The target is a single-stranded DNA-binding protein from Bacteroidota.

Target sequence: MNQVQNSVTLIGNLGKDPQPINTQKDDTTMISFSLATNEVYNNKQGEKVTTTQWHRCVAFGKKAEVIKQYAQKGSKMAVQGSLRYTRYTDKEGVERFSVDITVNDFAFLDSKPEAQSA

Starting nanobody, numbered sequentially along the chain: QVQLVESGGGLVQPGGSLRLSCAASGFTLSDYDNYWVRQAPGKGPEWLSHMSDDGSTIKYTDSVKGRFTISRDNAKNTLYLQMNSLKPDDTAVYYCVAEYDMFPEYPYWGQGTQVTVSS

Co-folded model of the target and the binder:
Amino acid sequence: MNQVQNSVTLIGNLGKDPQPINTQKDDTTMISFSLATNEVYNNKQGEKVTTTQWHRCVAFGKKAEVIKQYAQKGSKMAVQGSLRYTRYTDKEGVERFSVDITVNDFAFLDSKPEAQSA
Amino acid sequence: QVQLVESGGGLVQPGGSLRLSCAASGFTLSDYDNYWVRQAPGKGPEWLSHMSDDGSTIKYTDSVKGRFTISRDNAKNTLYLQMNSLKPDDTAVYYCVAEYDMFPEYPYWGQGTQVTVSS
């Protein structure tokens, strides 16, 4: 993959559990998840301000299976991927477009939680 | 496995009532915006009612306002549609839909339940 042409690297936390995307056309696993990144800076008054950006991430195949199995709300991850702009029609019939990050590579950055919750 | 399963449909006379249920599994329904949608034969989908993920916003399309009521029981992970004063024009397959607002292009849909209003 040519990283110079289209590459994004993010470190952040999942906003919710990864969402499996139901597809009918093949048996490739597909998931989506949101990733929060924080920026901290001092404003003109010297006060610390935190801003949060939410990034849409989509993963396919084996990467998706691993993320679905091991990631959960709050999981800290590093993600490297490519920006993808797509169009969709909303429920009012209006064409919209979205941007997401197609995951190419990732790493879990916290201690893994216990395999079973009970 | 993510799943939405509607139930409670059936045959009812005009003026009657039905209560539809939509049980969610594999995800928490109150993390998502919830909708009821119906589709009559040969027609496009009609989005009837919306409940926001936190339940603070509830909206209805004009054709059902005052007759239908959306509700959710978070402990049972179940969405409901109370349908009163049913008319023949309400005949359709009814679907529940769950949508995460950051990914509106990938909603979860139920299989649907048939409602038939006739004499």

Every structure described here, and every gain, loss or lack of change, is estimated by computation and not measured.

What does Y108→D, in the nanobody's CDR3, do to the starting design?

Result: Predicted binding is reduced. Y108 lies against target Q19 and hydrogen-bonds to the backbone of P20. The aspartate design has no reliable pose, so a short, charged side chain may suit this loop poorly. The starting design remains the incumbent, the best so far.

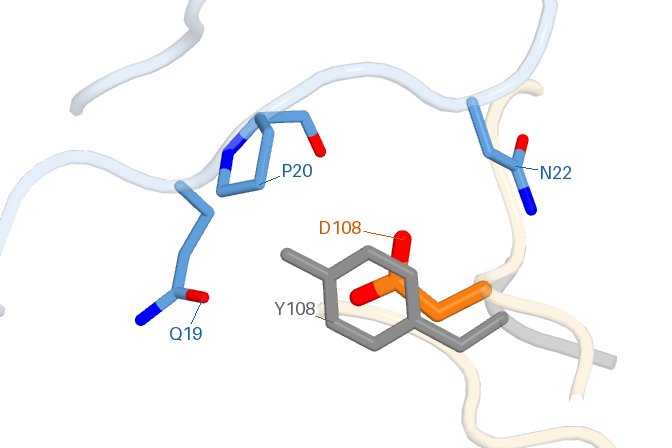
Y108→D near target Q19, P20 and N22, with the old side chain gray, the new one orange and target residues blue. These views use one predicted model apiece and draw its polar contacts as dashes; the discussion ignores those that don't recur across predictions.

How does E105→R in CDR3 compare with the incumbent?

Result: It is expected to be a much weaker binder. E105 forms a salt bridge with target R56, hydrogen-bonds to S98 and rests on Y88, although it also lies near the like-charged D100. Arginine would bring a positive charge up to R56, which may be why no dependable pose emerges.

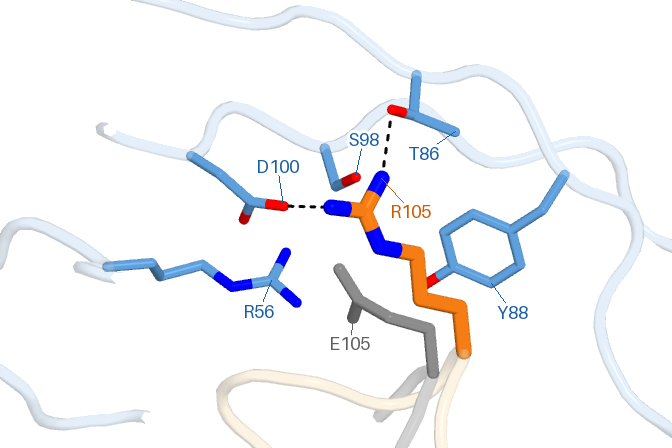
E105→R with target R56, T86, Y88, S98 and D100.

What happens with E105→P?

Result: The calculation strongly disfavors it, and the pose is uncertain. Proline can neither pair with target R56 nor offer S98 a side-chain hydrogen bond, and it also constrains the backbone.

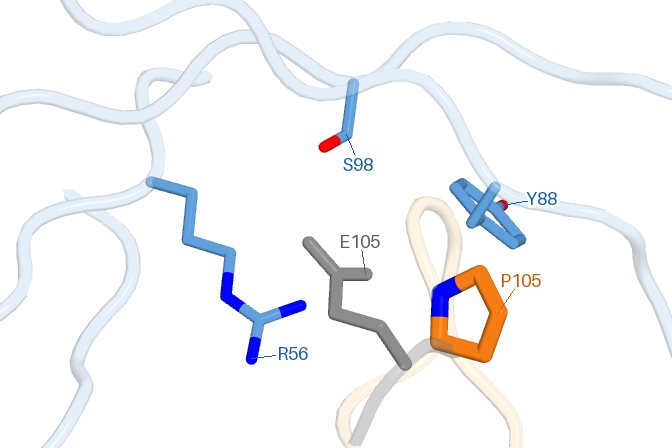
E105→P with target R56, Y88 and S98.

And with E105→W?

Result: Predicted binding is greatly reduced, again without a trustworthy pose. An indole could in principle stack on target Y88 or R56, but it apparently cannot replace the carboxylate's polar interactions.

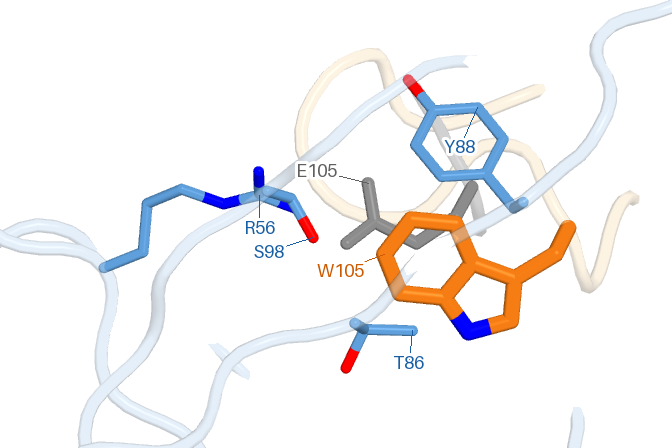
E105→W with target R56, T86, Y88 and S98.

What is the effect of D31→Y in CDR1?

Result: This design is expected to be a stronger binder and becomes the incumbent. D31 touches target K16 and makes a backbone hydrogen bond to it, whereas Y31 lies on Q19 in a shifted pose. Binder Y32 gains a hydrogen bond to the P20 backbone, Y100 now meets Q19, and M102 packs against R56. Binder Y35 and Y108 lose their hydrogen bonds to K91 and P20, respectively. The benefit may come from the overall repositioning as much as from the new ring.

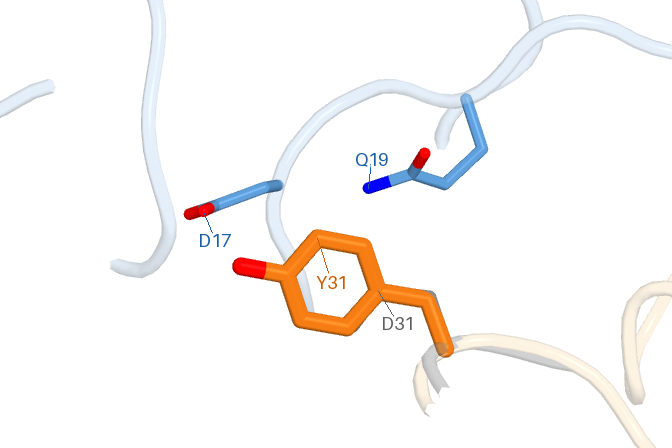
D31→Y near target D17 and Q19, with the old binder laid onto the new pose.

How does E99→Q in CDR3 fare against the new incumbent?

Result: It is disfavored by the calculation. E99 forms a salt bridge with target K91, which the neutral glutamine only grazes. A hydrogen bond to the target's N22 backbone also disappears from binder Y106, while one appears from Y108. Losing the charge pair may be costly in this setting.

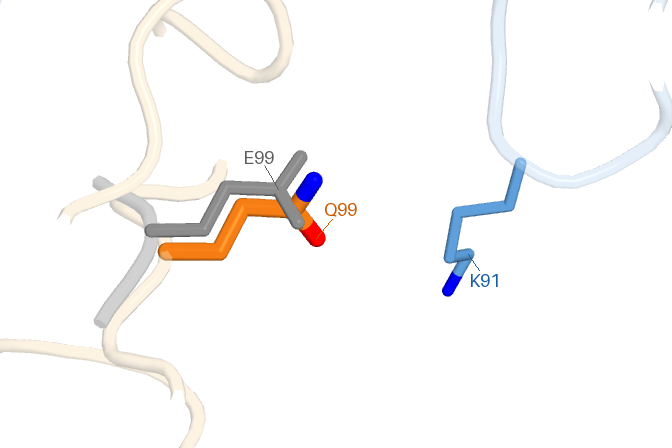
E99→Q beside target K91.

What follows from E99→I + Y100→F + P104→N, all in CDR3?

Result: Predicted binding falls sharply. In the incumbent, E99 pairs with target K91, Y100 covers K16, Q19, I21 and S32, and P104 sits on Y88. The substitutions remove a charge, a hydroxyl and a rigid ring together. With no reliable pose, the loss cannot be assigned to any one.

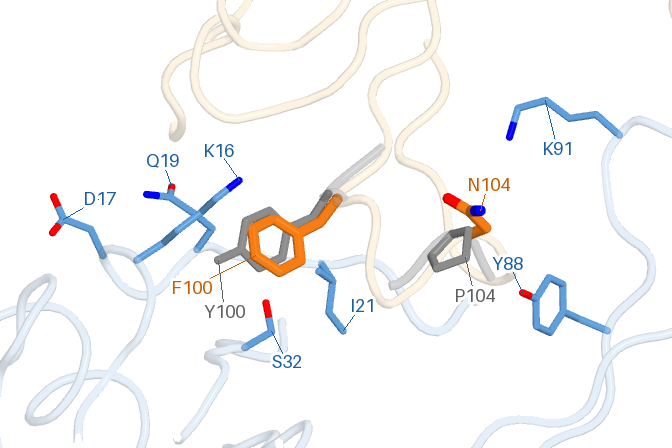
Y100→F and P104→N laid onto the earlier pose, with target K16, D17, Q19, I21, S32, Y88 and K91.

What about E105→D + Y106→F + P107→E in CDR3?

Result: The combination is heavily disfavored by the calculation, and its pose is unresolved. Aspartate keeps the charge of E105 but has less reach toward target R56 and S98. Phenylalanine lacks the hydroxyl of Y106, which hydrogen-bonds to target R84 and T86, while P107 only brushes N22 but may shape the loop. Any of these changes could matter.

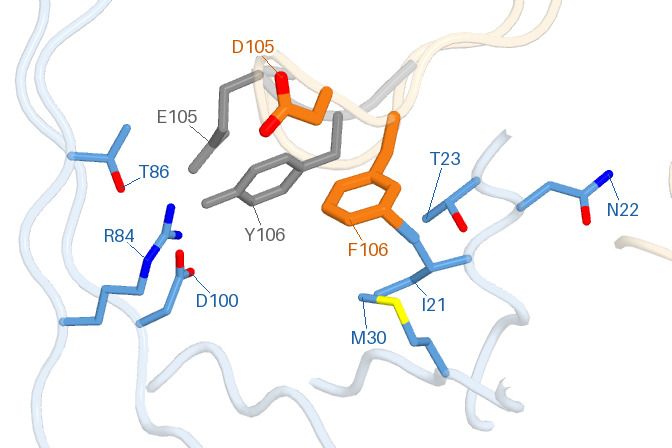
Y106→F and E105→D with target I21, N22, T23, M30, R84, T86 and D100.

How does E105→T perform?

Result: It is expected to bind much more weakly, and the model cannot place it with confidence. Threonine can hydrogen-bond, but it is short and neutral, so polarity alone seems insufficient beside target R56 and S98.

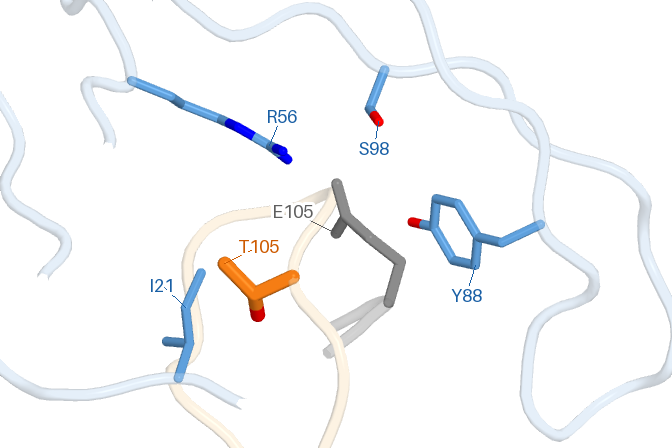
E105→T laid onto the earlier pose, with target I21, R56, Y88 and S98.

What does Y108→H do?

Result: Predicted binding is essentially unchanged, and the incumbent stays. Y108 now spans target P20, I21 and N22 and hydrogen-bonds to the I21 backbone, while histidine bonds to the P20 backbone instead. Binder V2 gains contact with N22, and Y31 with K16. Binder Y32 loses its bond to P20, M102 its packing on R56, and F103 its contact with I21. These exchanges appear to balance.

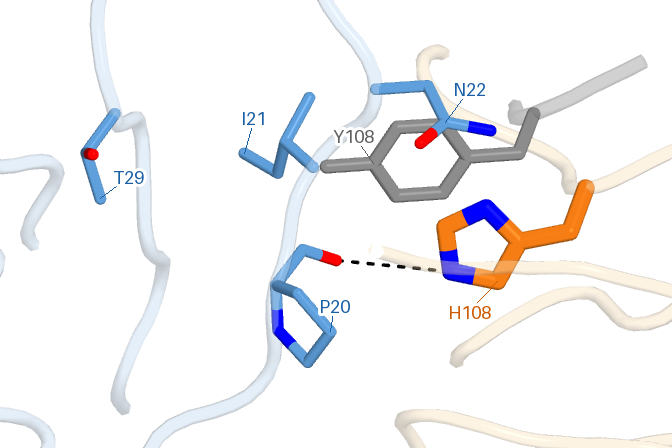
Y108→H with target P20, I21, N22 and T29.

What comes of Y32→F + Y100→L + Y108→L, across CDR1 and CDR3?

Result: Predicted binding is improved, making this the incumbent. F32 gives up the hydrogen bond to target P20 but packs against both Q19 and P20. L100 keeps only Q19 from the tyrosine's wider footprint, and L108 rests on I21 and N22 without a hydrogen bond. Binder F103 loses contact with I21, and Y106 loses its backbone bond to N22. Nonpolar side chains may suit this proline- and isoleucine-bearing loop, but the reduced contacts do not explain the gain, and no substitution is isolated.

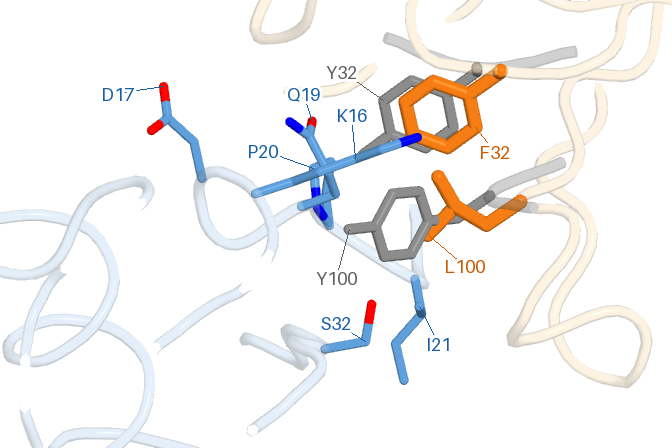
Y100→L and Y32→F with target K16, D17, Q19, P20, I21 and S32.

How does E99→Q fare on this background?

Result: Here it is favored by the calculation and is carried forward. The salt bridge to target K91 again dwindles to a glancing contact, and binder M102 stops packing on R56. These contacts do not account for the improvement. The same substitution was disfavored earlier, so its effect appears to depend on the surrounding residues.

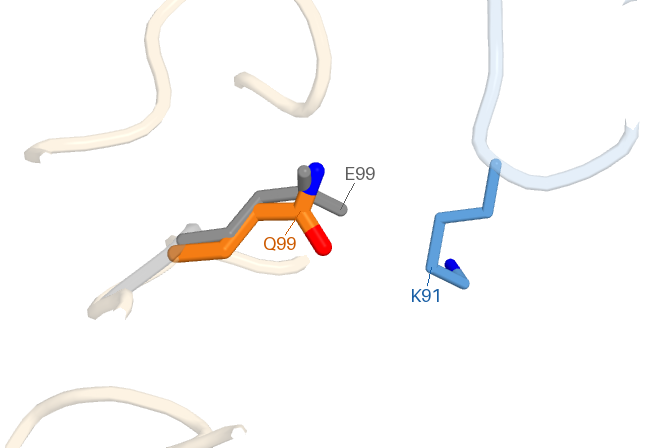
E99→Q next to target K91.

What is the outcome of Y35→H in CDR1?

Result: The design is expected to bind about as well as the incumbent, which is retained. Y35 lies against target K91, and the smaller histidine hardly reaches it, suggesting that this contact contributes little.

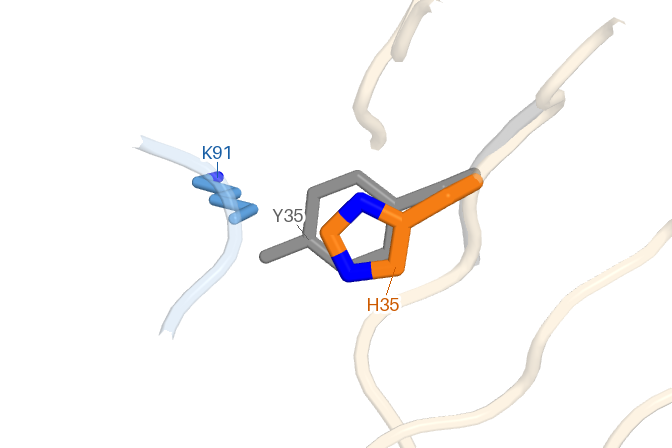
Y35→H beside target K91.

What happens with E105→L?

Result: Predicted binding is far weaker. Leucine packs against target T86, Y88 and S98, but the R56 salt bridge and S98 hydrogen bond are gone, as is the bond from binder Y106 to target D100. Nonpolar packing seems a poor trade for this network, even with the nearby like charge relieved.

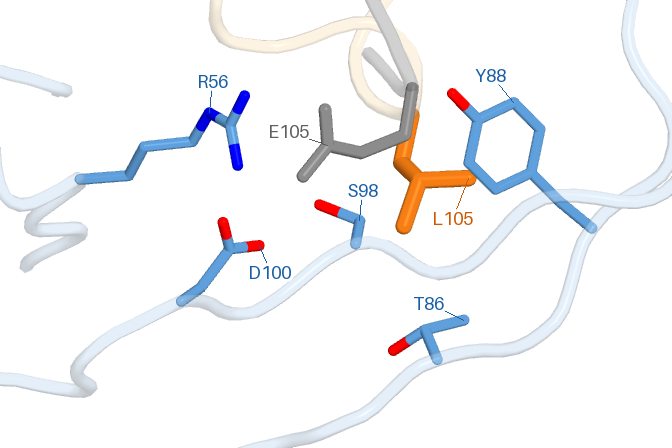
E105→L with target R56, T86, Y88, S98 and D100.

How does F103→W in CDR3 compare?

Result: The calculation disfavors it by a wide margin. F103 sits on target S32, F33, R56 and V58. Tryptophan keeps these partners, reaches I21 and hydrogen-bonds to target D100, while binder T28 and Y31 gain bonds to Q19 and D17. However, binder V2 loses T23 and Q24, and F32 leaves P20. The larger ring may push the binder out of a better fit.

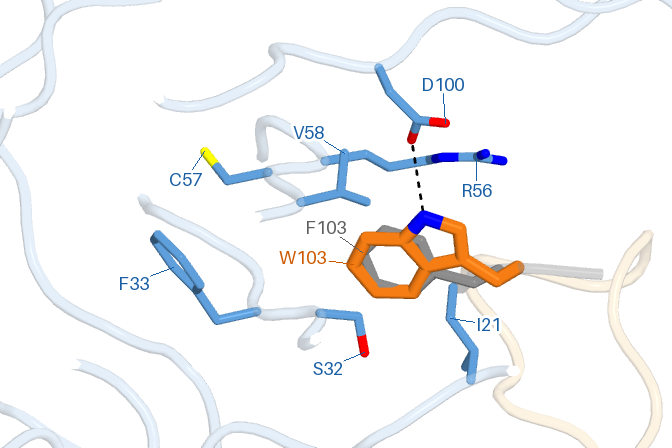
F103→W with target I21, S32, F33, R56, C57, V58 and D100.

What results from E105→D + Y106→F + L108→Y in CDR3?

Result: A much weaker binder is expected, with no dependable pose. The substitutions shorten the acid facing target R56, remove the hydroxyl that now bonds to target D100, and restore a bulky ring beside I21, N22 and T23. E105→D and Y106→F have appeared together in both disfavored combinations that contain them, which casts suspicion on the pair without separating their effects.

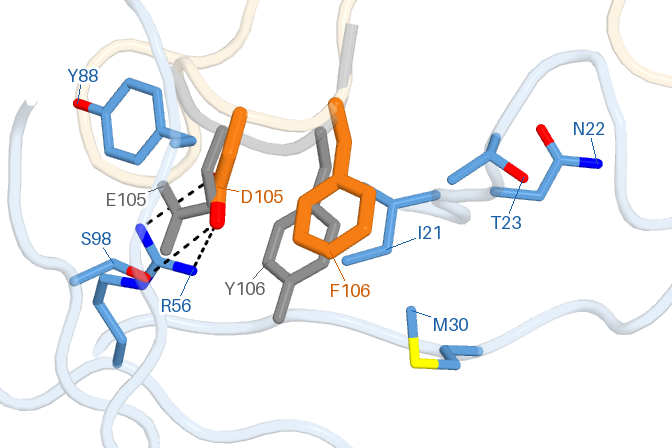
Y106→F and E105→D with target I21, N22, T23, M30, R56, Y88 and S98.

What does P104→M in CDR3 do?

Result: Predicted binding drops steeply, and the pose becomes uncertain. P104 rests on target Y88. Methionine is also nonpolar but is flexible, so the proline may matter for holding its neighbors F103 and E105 in position.

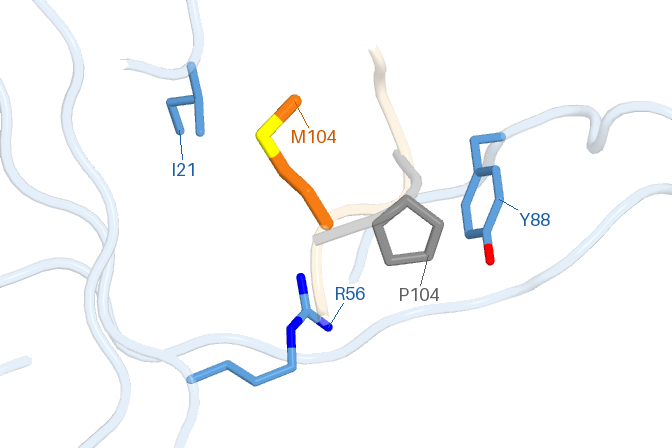
P104→M laid onto the earlier pose, with target I21, R56 and Y88.

How does Y106→W fare?

Result: It is strongly disfavored by the calculation. Y106 packs against target I21, M30 and V58 and hydrogen-bonds to D100. Tryptophan keeps I21 and V58 and touches R84 and D100, but loses M30 and the hydrogen bond. Binder M102 regains packing on R56, while V2 parts from T23 and Q24. Tyrosine's size and hydroxyl appear better matched to this site.

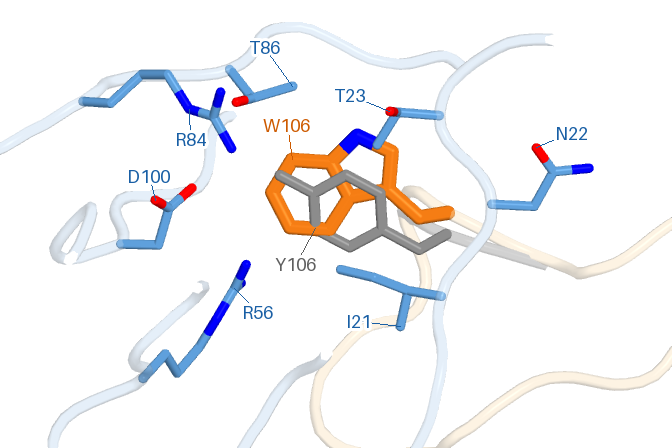
Y106→W with target I21, N22, T23, R56, R84, T86 and D100.

The best design overall carries D31→Y + Y32→F + E99→Q + Y100→L + Y108→L. It has a confidently modelled interface and is expected to be a much stronger binder than the start.

Final sequence: QVQLVESGGGLVQPGGSLRLSCAASGFTLSYFDNYWVRQAPGKGPEWLSHMSDDGSTIKYTDSVKGRFTISRDNAKNTLYLQMNSLKPDDTAVYYCVAQLDMFPEYPLWGQGTQVTVSS

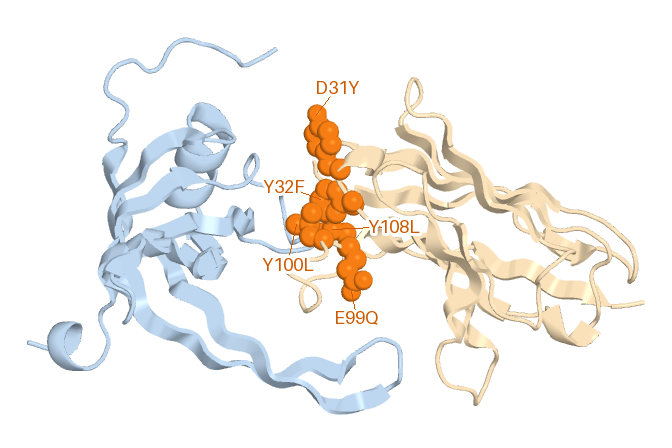
The final complex, with the target pale blue, the binder pale orange and side chains that differ from the start as orange spheres.

Against this target, the predictions favor keeping the nanobody's CDR3 stretch from F103 to Y106 intact. That means phenylalanine at 103 on the strands bearing target S32, F33, R56 and V58, proline at 104 against Y88, and glutamate at 105 for R56 and S98. Tyrosine at 106 combines nonpolar packing with a hydrogen bond to target D100.

Along the target's Q19–T23 loop, they favor uncharged packing residues: tyrosine at binder position 31 and, as a set, F32, L100 and L108. Contacts with target K91 seem more negotiable, since position 35 tolerates histidine and the preference at 99 depends on context. The changes they disfavor are replacing E105 or P104, enlarging 103 or 106 to tryptophan, and placing aspartate at 108.